The target is the SlyX homolog protein from Alphaproteobacteria.

Target sequence: MTAQDAHAARIDELEVRLIHQDKAIEDLNDVITRQWHAIDELKRRLEAMVGRMQAMEEGAHASTTDEPPPPHY

Starting binder sequence: MSKKSKKEEESEEEIEELIELIKKFLENGEENIDMVEVELDPTDEILEEAEELGADGIEEMAKAVLKAEKEYIKITKEFMKELEEILDKLQ

The two are predicted to dock like this:
């Protein structure tokens, strides 16, 4: 029932609360890791898709303007 | 008026599927940010009490937890901004 006992009990309570928050951080680190992997994969796939769409558009323009010459002579 | 080939129809379906996937990621990210933002004040209260009590070990740990919570929100907002930019290019 001393002031030192109340102080120590308060510190113990803060430690318990903080341990619970620290466990939540471990879960958040897993979420962050999954987010980084998802964005990297999505960017790669979208860039490839955009590149294929641009190649299709350029091919259509080339077919309207050019006919290749014979290989030689 | 314009005719669509089967390849063009398949490409449009793939784009629409990616748009819906991105919208789902944006909704999930907003929900996750909201959940972490609710924890900021409780964690800051732990930090303030630890400072008042002179509990240096608890103070250091509470600072690290608060920093991680803020960093999660920052990184997830950056993730969502990139998704929104991709979504704009697809629409």
């Amino acid at each position: 029932m001393t002031a030192q006992d109340a102080h120590a009990a308060r510190i113990d309570e803060l430690e318990v609360r903080l341990i619970h928050q620290d466990k939540a951080i471990e879960d958040l680190n897993d979420v962050i890791t999954r987010q980084w992997h998802a964005i990297d994969e999505l960017k790669r796939r979208l860039e490839a898709m955009v590149g294929r769409m641009q190649a299709m558009e350029e091919g259509a323009h080339a077919s309207t303007t050019d006919e290749p010459p014979p290989p030689h002579y | 008026m314009s005719k669509k080939s089967k390849k063009e129809e398949e490409s449009e379906e793939e784009i629409e599927e990616l748009i819906e996937l991105i919208k789902k990621f944006l909704e999930n990210g907003e929900e996750n940010i909201d959940m972490v933002e609710v924890e900021l004040d409780p964690t800051d209260e732990i930090l303030e009490e630890a400072e008042e009590l002179g509990a240096d070990g608890i103070e250091e740990m509470a600072k690290a937890v608060l920093k991680a919570e803020k960093e999660y929100i920052k990184i997830t907002k950056e993730f969502m901004k990139e998704l929104e930019e991709i979504l704009d290019k697809l629409q």

All structures and binding outcomes described here are computational predictions, not measurements.

## Variant 1

Val65Asp, in the binder's second helix, outperforms the starting design in silico and becomes the current lead. The start has no reliably modelled binding mode, whereas Asp65 now rests against target Ile25. It also lies near the like-charged target Asp22, so local contacts do not readily explain the gain.

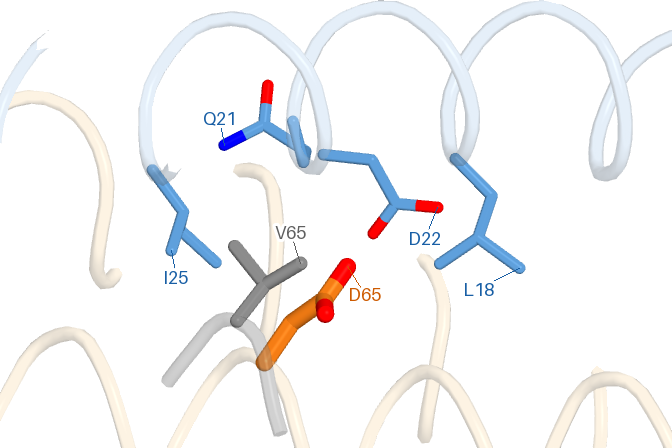
Val65Asp near target Asp22 and Ile25, with the old side chain gray, the new one orange and target residues blue. Dashes in these pictures mark polar contacts in a single prediction; the text goes by what most predictions agree on, which may be fewer bonds.

## Variant 2

Ile75Leu leaves predicted affinity unchanged and is not kept. Ile75 has no consistent target contact and leucine only grazes target Trp36, suggesting a peripheral position.

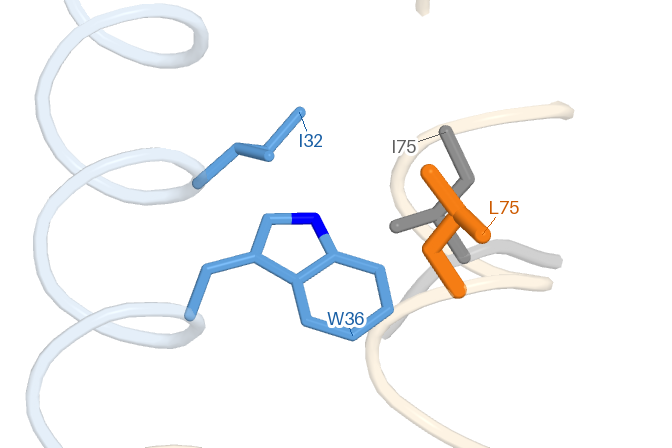
Ile75Leu beside target Ile32 and Trp36.

## Variant 3

With Ile86Asp, predicted binding holds level, and the lead stands. Aspartate sits more closely against target Leu46 than isoleucine does, but a carboxylate offers little to a hydrophobic partner. Elsewhere, binder Leu18 gains target Leu42 while binder Phe79 loses target Gln35.

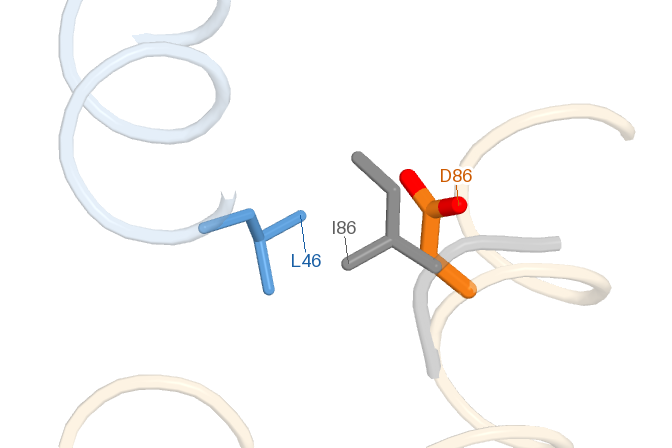
Ile86Asp beside target Leu46, with the old binder laid onto the new pose.

## Variant 4

Predicted affinity rises with Tyr72Ser, which is carried forward. Tyrosine lies against target Leu28 and Ile32, whereas serine only skims Asn29 and Ile32. Binder Phe25 meanwhile gains target Ile39. The bulky ring may have kept the helices from settling against the target.

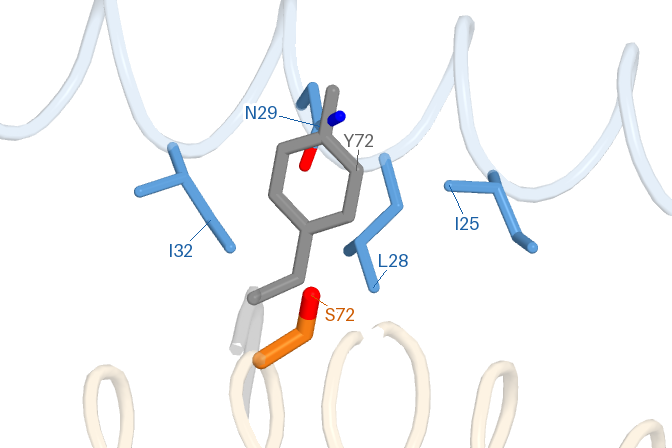
Tyr72Ser among target Leu28, Asn29 and Ile32.

## Variant 5

Ile58Leu underperforms the current lead in silico and is dropped. Leucine retains target Leu14 and Glu15 and adds Ile11, but binder Glu52 loses its salt bridge to target Arg10. That loss may outweigh the added hydrophobic contact.

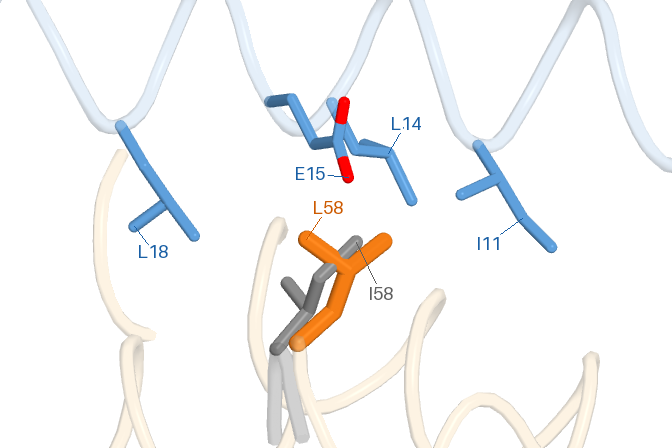
Ile58Leu near target Ile11, Leu14 and Glu15.

## Variant 6

Lys7Tyr + Glu45Tyr is predicted to bind about as well as the lead and is set aside. In the first helix, position 7 gives up target Met56, while Tyr45 lies against target Arg17, which glutamate only brushes. Binder Glu49 loses its salt bridge to that arginine, so gains and losses may cancel.

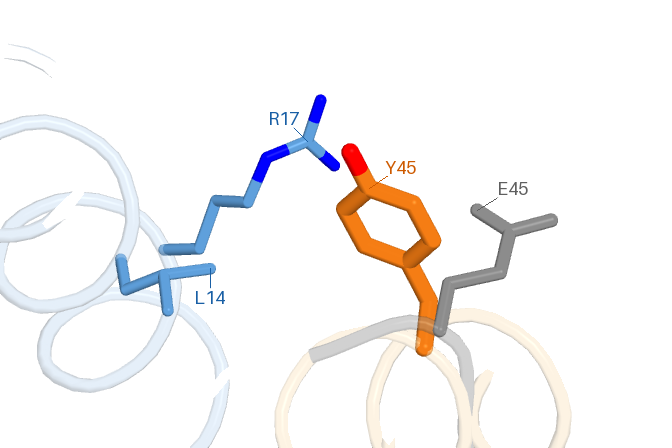
Glu45Tyr beside target Leu14 and Arg17.

## Variant 7

Pro42Gly + Asp65Lys is predicted to bind far worse and is discarded. Position 42 stays in marginal contact with target Arg17 and Gln21. Lys65 removes the like-charge pairing with target Asp22, but leaves Ile25 for Leu18 and Gln21, hydrogen bonding to the latter's backbone. Binder Phe25 loses target Ile39, and the bridge from binder Glu52 to target Arg10 breaks. Glycine's flexibility, lysine's new placement or both could be responsible.

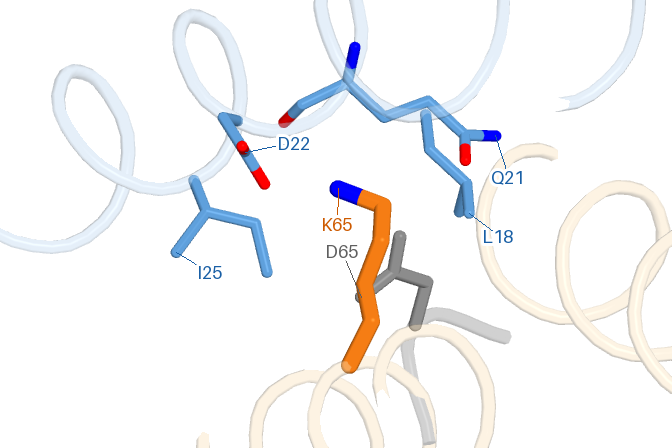
Asp65Lys among target Leu18, Gln21, Asp22 and Ile25.

## Variant 8

Ser11Leu + Thr76Glu gives stronger predicted binding and becomes the current lead. Serine hardly reaches target Met49 and Met53's neighbour Met56, whereas leucine nestles among all these methionines and Arg52, a good setting for an aliphatic side chain. Position 76 trades a faint contact with target Ile32 for a hydrogen bond to Trp36. Both changes look favorable, and their contributions cannot be separated.

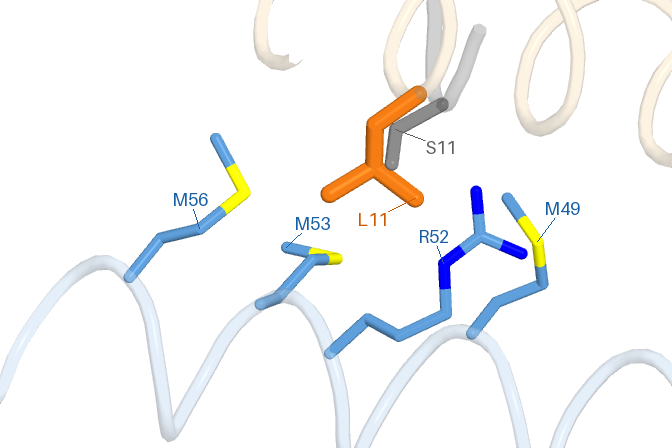
Ser11Leu among target Met49, Arg52, Met53 and Met56.

## Variant 9

Asn32Trp makes no appreciable difference in silico and is not adopted. Tryptophan keeps target Ile32 and adds Leu28, including a hydrogen bond to its backbone, but forfeits asparagine's hydrogen bond to Gln35. Binder Ser72 also loses its bond to target Asn29, plausibly offsetting the added surface.

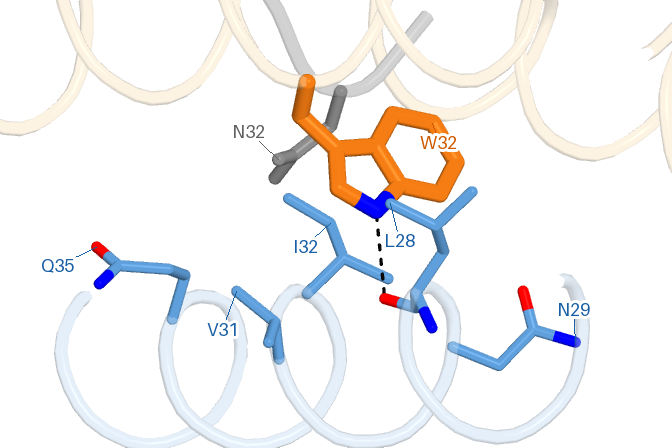
Asn32Trp near target Leu28, Ile32 and Gln35.

## Variant 10

Predicted affinity is steady with Leu90Tyr, so the lead remains. Near the binder's C-terminus, tyrosine preserves the contact with target Leu46 and extends to Val50, while binder Ile15 shifts from target Met53 to Leu46. This edge seems to tolerate a ring without rewarding it.

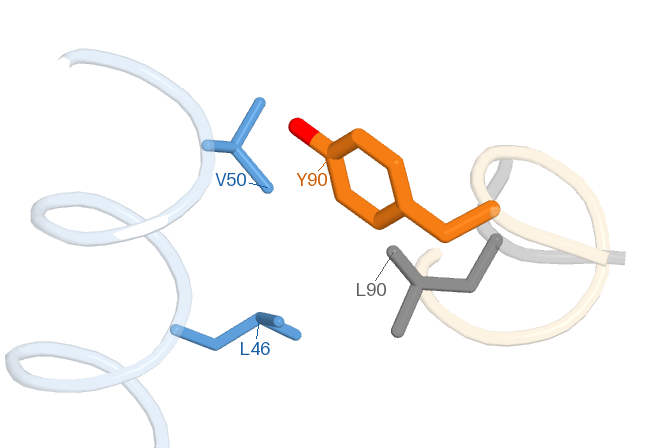
Leu90Tyr beside target Leu46 and Val50.

## Variant 11

Glu39Gln matches the lead in silico and is not retained. Both side chains hydrogen bond to target Gln21, suggesting that the charge is dispensable.

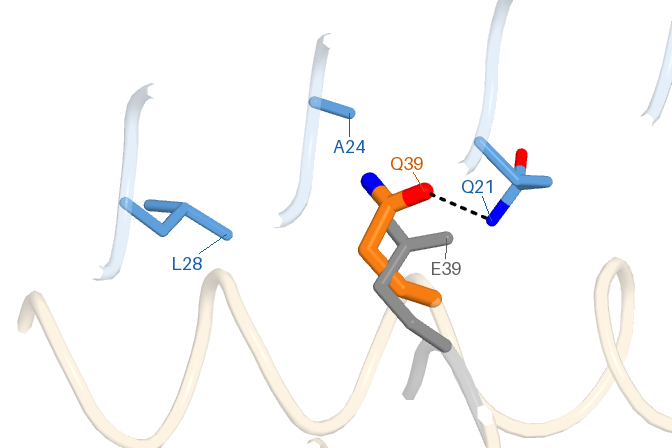
Glu39Gln near target Gln21 and Ala24.

## Variant 12

Val36Ile + Glu49Leu leaves predicted binding much the same, and neither edit is kept. Ile36 meets target Leu28 more loosely than valine does. Leu49 keeps target Leu14 but cannot form glutamate's salt bridges to Arg10 and Arg17. Binder Glu45 takes over the pairing with Arg17, which may cushion the loss.

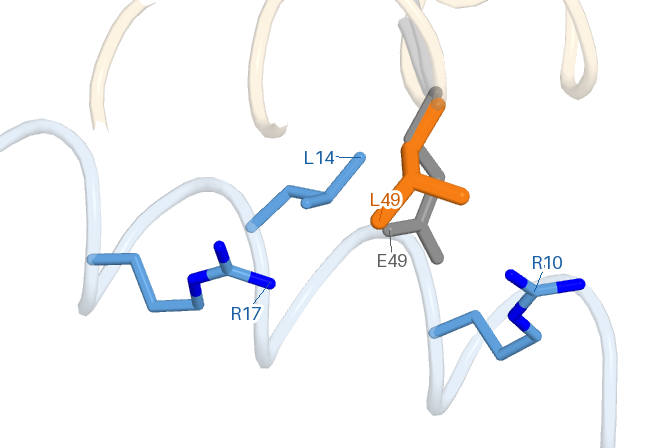
Glu49Leu near target Arg10, Leu14 and Arg17.

## Variant 13

Glu8Leu has no clear effect on predicted affinity and is left behind. Either residue lies against target Met56, and glutamate's methylene groups may already supply enough nonpolar surface.

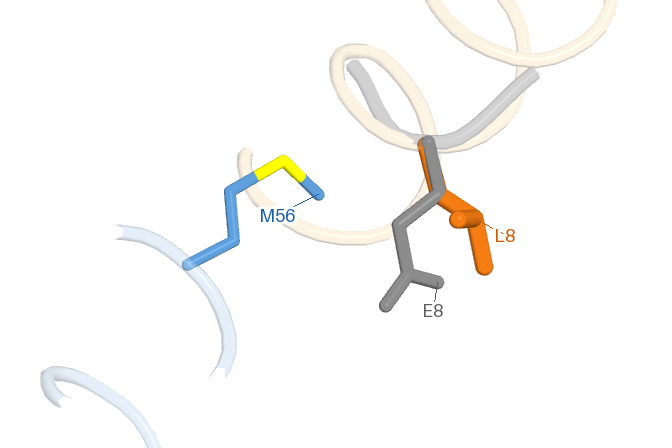
Glu8Leu beside target Met56.

## Variant 14

With Phe79Asn, the binder performs comparably in silico, and the lead is unchanged. The aromatic contact with target Trp36 dwindles to a light touch, and binder Asn32 loses its hydrogen bond to target Gln35. The contacts do not explain why this costs so little.

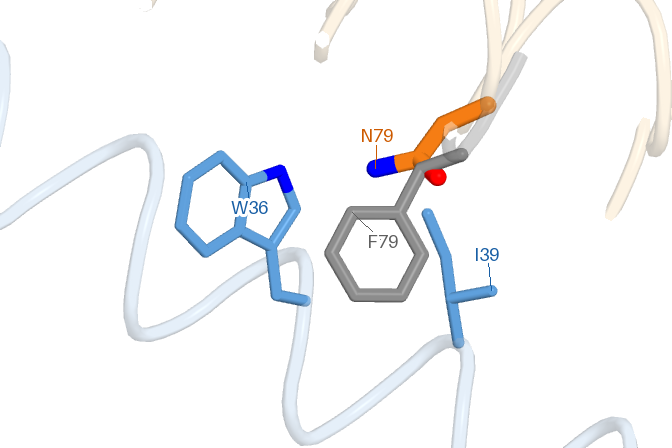
Phe79Asn near target Trp36 and Ile39.

## Variant 15

Predicted affinity falls sharply with Leu21Tyr + Ala50Gln, and the pair is dropped. Tyr21 keeps target Leu42, and Gln50 presses against target Leu14, which alanine scarcely reaches. Between them, binder Asn32, Met35 and Glu39 lose target Ile32, Leu28 and Gln21, respectively. One or both larger side chains may displace the first helix.

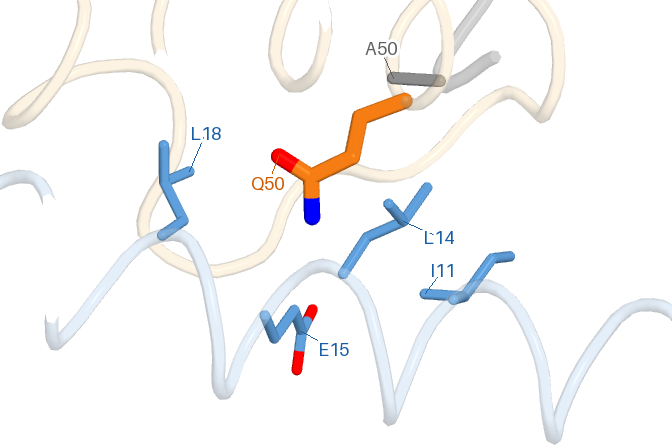
Ala50Gln near target Ile11, Leu14 and Leu18.

## Variant 16

Leu11Trp is predicted to bind about equally well and is not carried forward. Tryptophan holds target Met49 and Met53 but loses Arg52 and Met56, and neighbouring binder Glu8 and Ile15 also shed contacts. The patch appears to accept a larger hydrophobe without benefit.

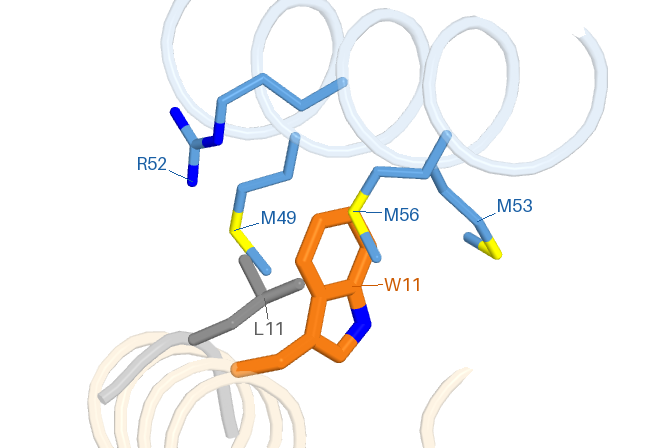
Leu11Trp among target Met49, Arg52, Met53 and Met56.

## Variant 17

Val36Ala + Ser72Ile outperforms the current lead in silico and replaces it. Ala36 retains target Leu28. Ile72 exchanges serine's hydrogen bond to target Asn29 for hydrophobic contact with Leu28 and Ile32, and binder Ala68 and Glu76 gain target Ile25 and Gln35, respectively. Isoleucine may cover the patch that tyrosine once occupied with less crowding, perhaps helped by the smaller residue at 36, but neither edit is tested alone.

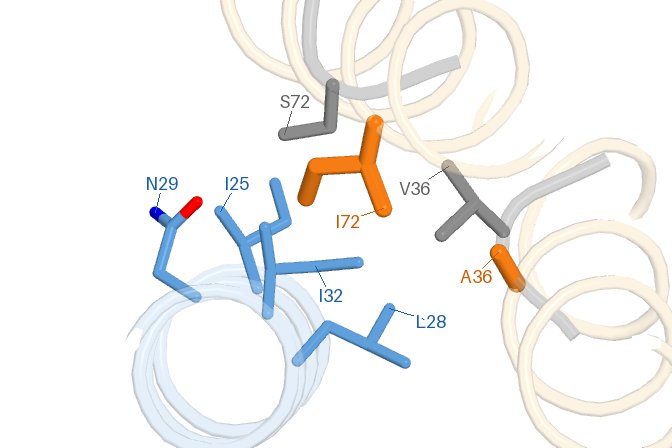
Ser72Ile and Val36Ala near target Ile25, Leu28, Asn29 and Ile32.

## Variant 18

Ile58Leu, applied to the new lead, leaves predicted affinity level and is not kept. Leucine adds target Ile11 and Leu18 to the existing Leu14 and Glu15, while binder Leu18 loses target Leu46. Its earlier penalty therefore seems to depend on the surrounding design.

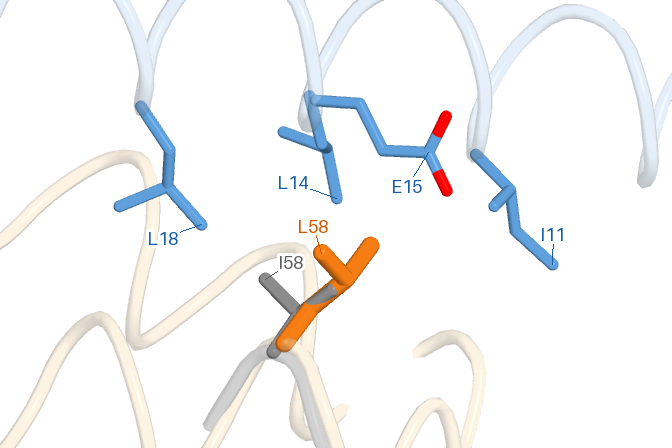
Ile58Leu among target Ile11, Leu14, Glu15 and Leu18.

## Variant 19

Leu21Ile yields similar predicted binding, and the lead stays. Leucine's firm contact with target Leu42 gives way to glancing contacts with Leu42 and Arg45. Binder Ile75 gains target Ile32, which may help compensate.

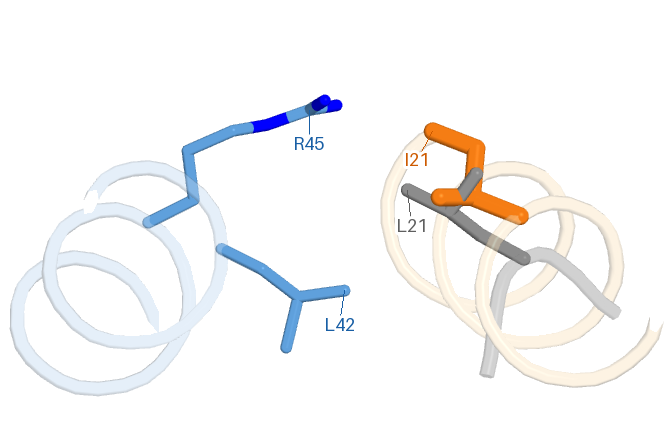
Leu21Ile beside target Leu42 and Arg45.

## Final design

The best design overall is variant 17, which differs from the start by Ser11Leu + Val36Ala + Val65Asp + Tyr72Ile + Thr76Glu. It is predicted to bind far better than the start, with a confidently modelled interface.

Final sequence: MSKKSKKEEELEEEIEELIELIKKFLENGEENIDMAEVELDPTDEILEEAEELGADGIEEMAKADLKAEKEIIKIEKEFMKELEEILDKLQ

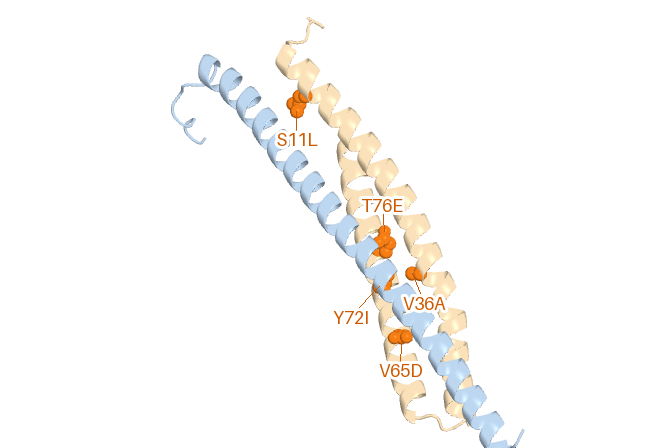
The final complex, with the target pale blue, the binder pale orange and side chains that differ from the start as orange spheres.

## What the target wants

The predictions favor two helices that cover the target's long hydrophobic stripe, mostly with aliphatic side chains. Binder Leu11, Ile15 and Leu18 converge on target Met49, and Leu18, Leu21, Ile22 and Phe25 surround target Leu42. Centrally, binder Ala36 and Ile72 meet target Leu28, with Ile72 also covering Ile32. Further along, binder Ile46, Ile58 and Met61 cover target Leu14 and Leu18. Many of these positions are never varied, so their importance is inferred from contacts.

Polar side chains line this stripe. Binder Glu14, Glu49 and Glu82 pair with target Arg52, Arg17 and Lys43, respectively. Binder Glu39, Thr43 and Glu69 hydrogen bond to target Gln21, with glutamine serving equally well at 39, and binder Glu76 bonds to target Gln35. Aspartate is favored over valine at 65 despite the nearby target Asp22.

The predictions argue against tyrosine at 72 and, most strongly, against Pro42Gly + Asp65Lys and Leu21Tyr + Ala50Gln. Leucine at 58 is at best neutral, and enlarging Leu11, Asn32 or Leu90 to an aromatic brings no predicted gain. A side chain that fits without displacing its neighbours appears to matter more than one that simply touches more of the target.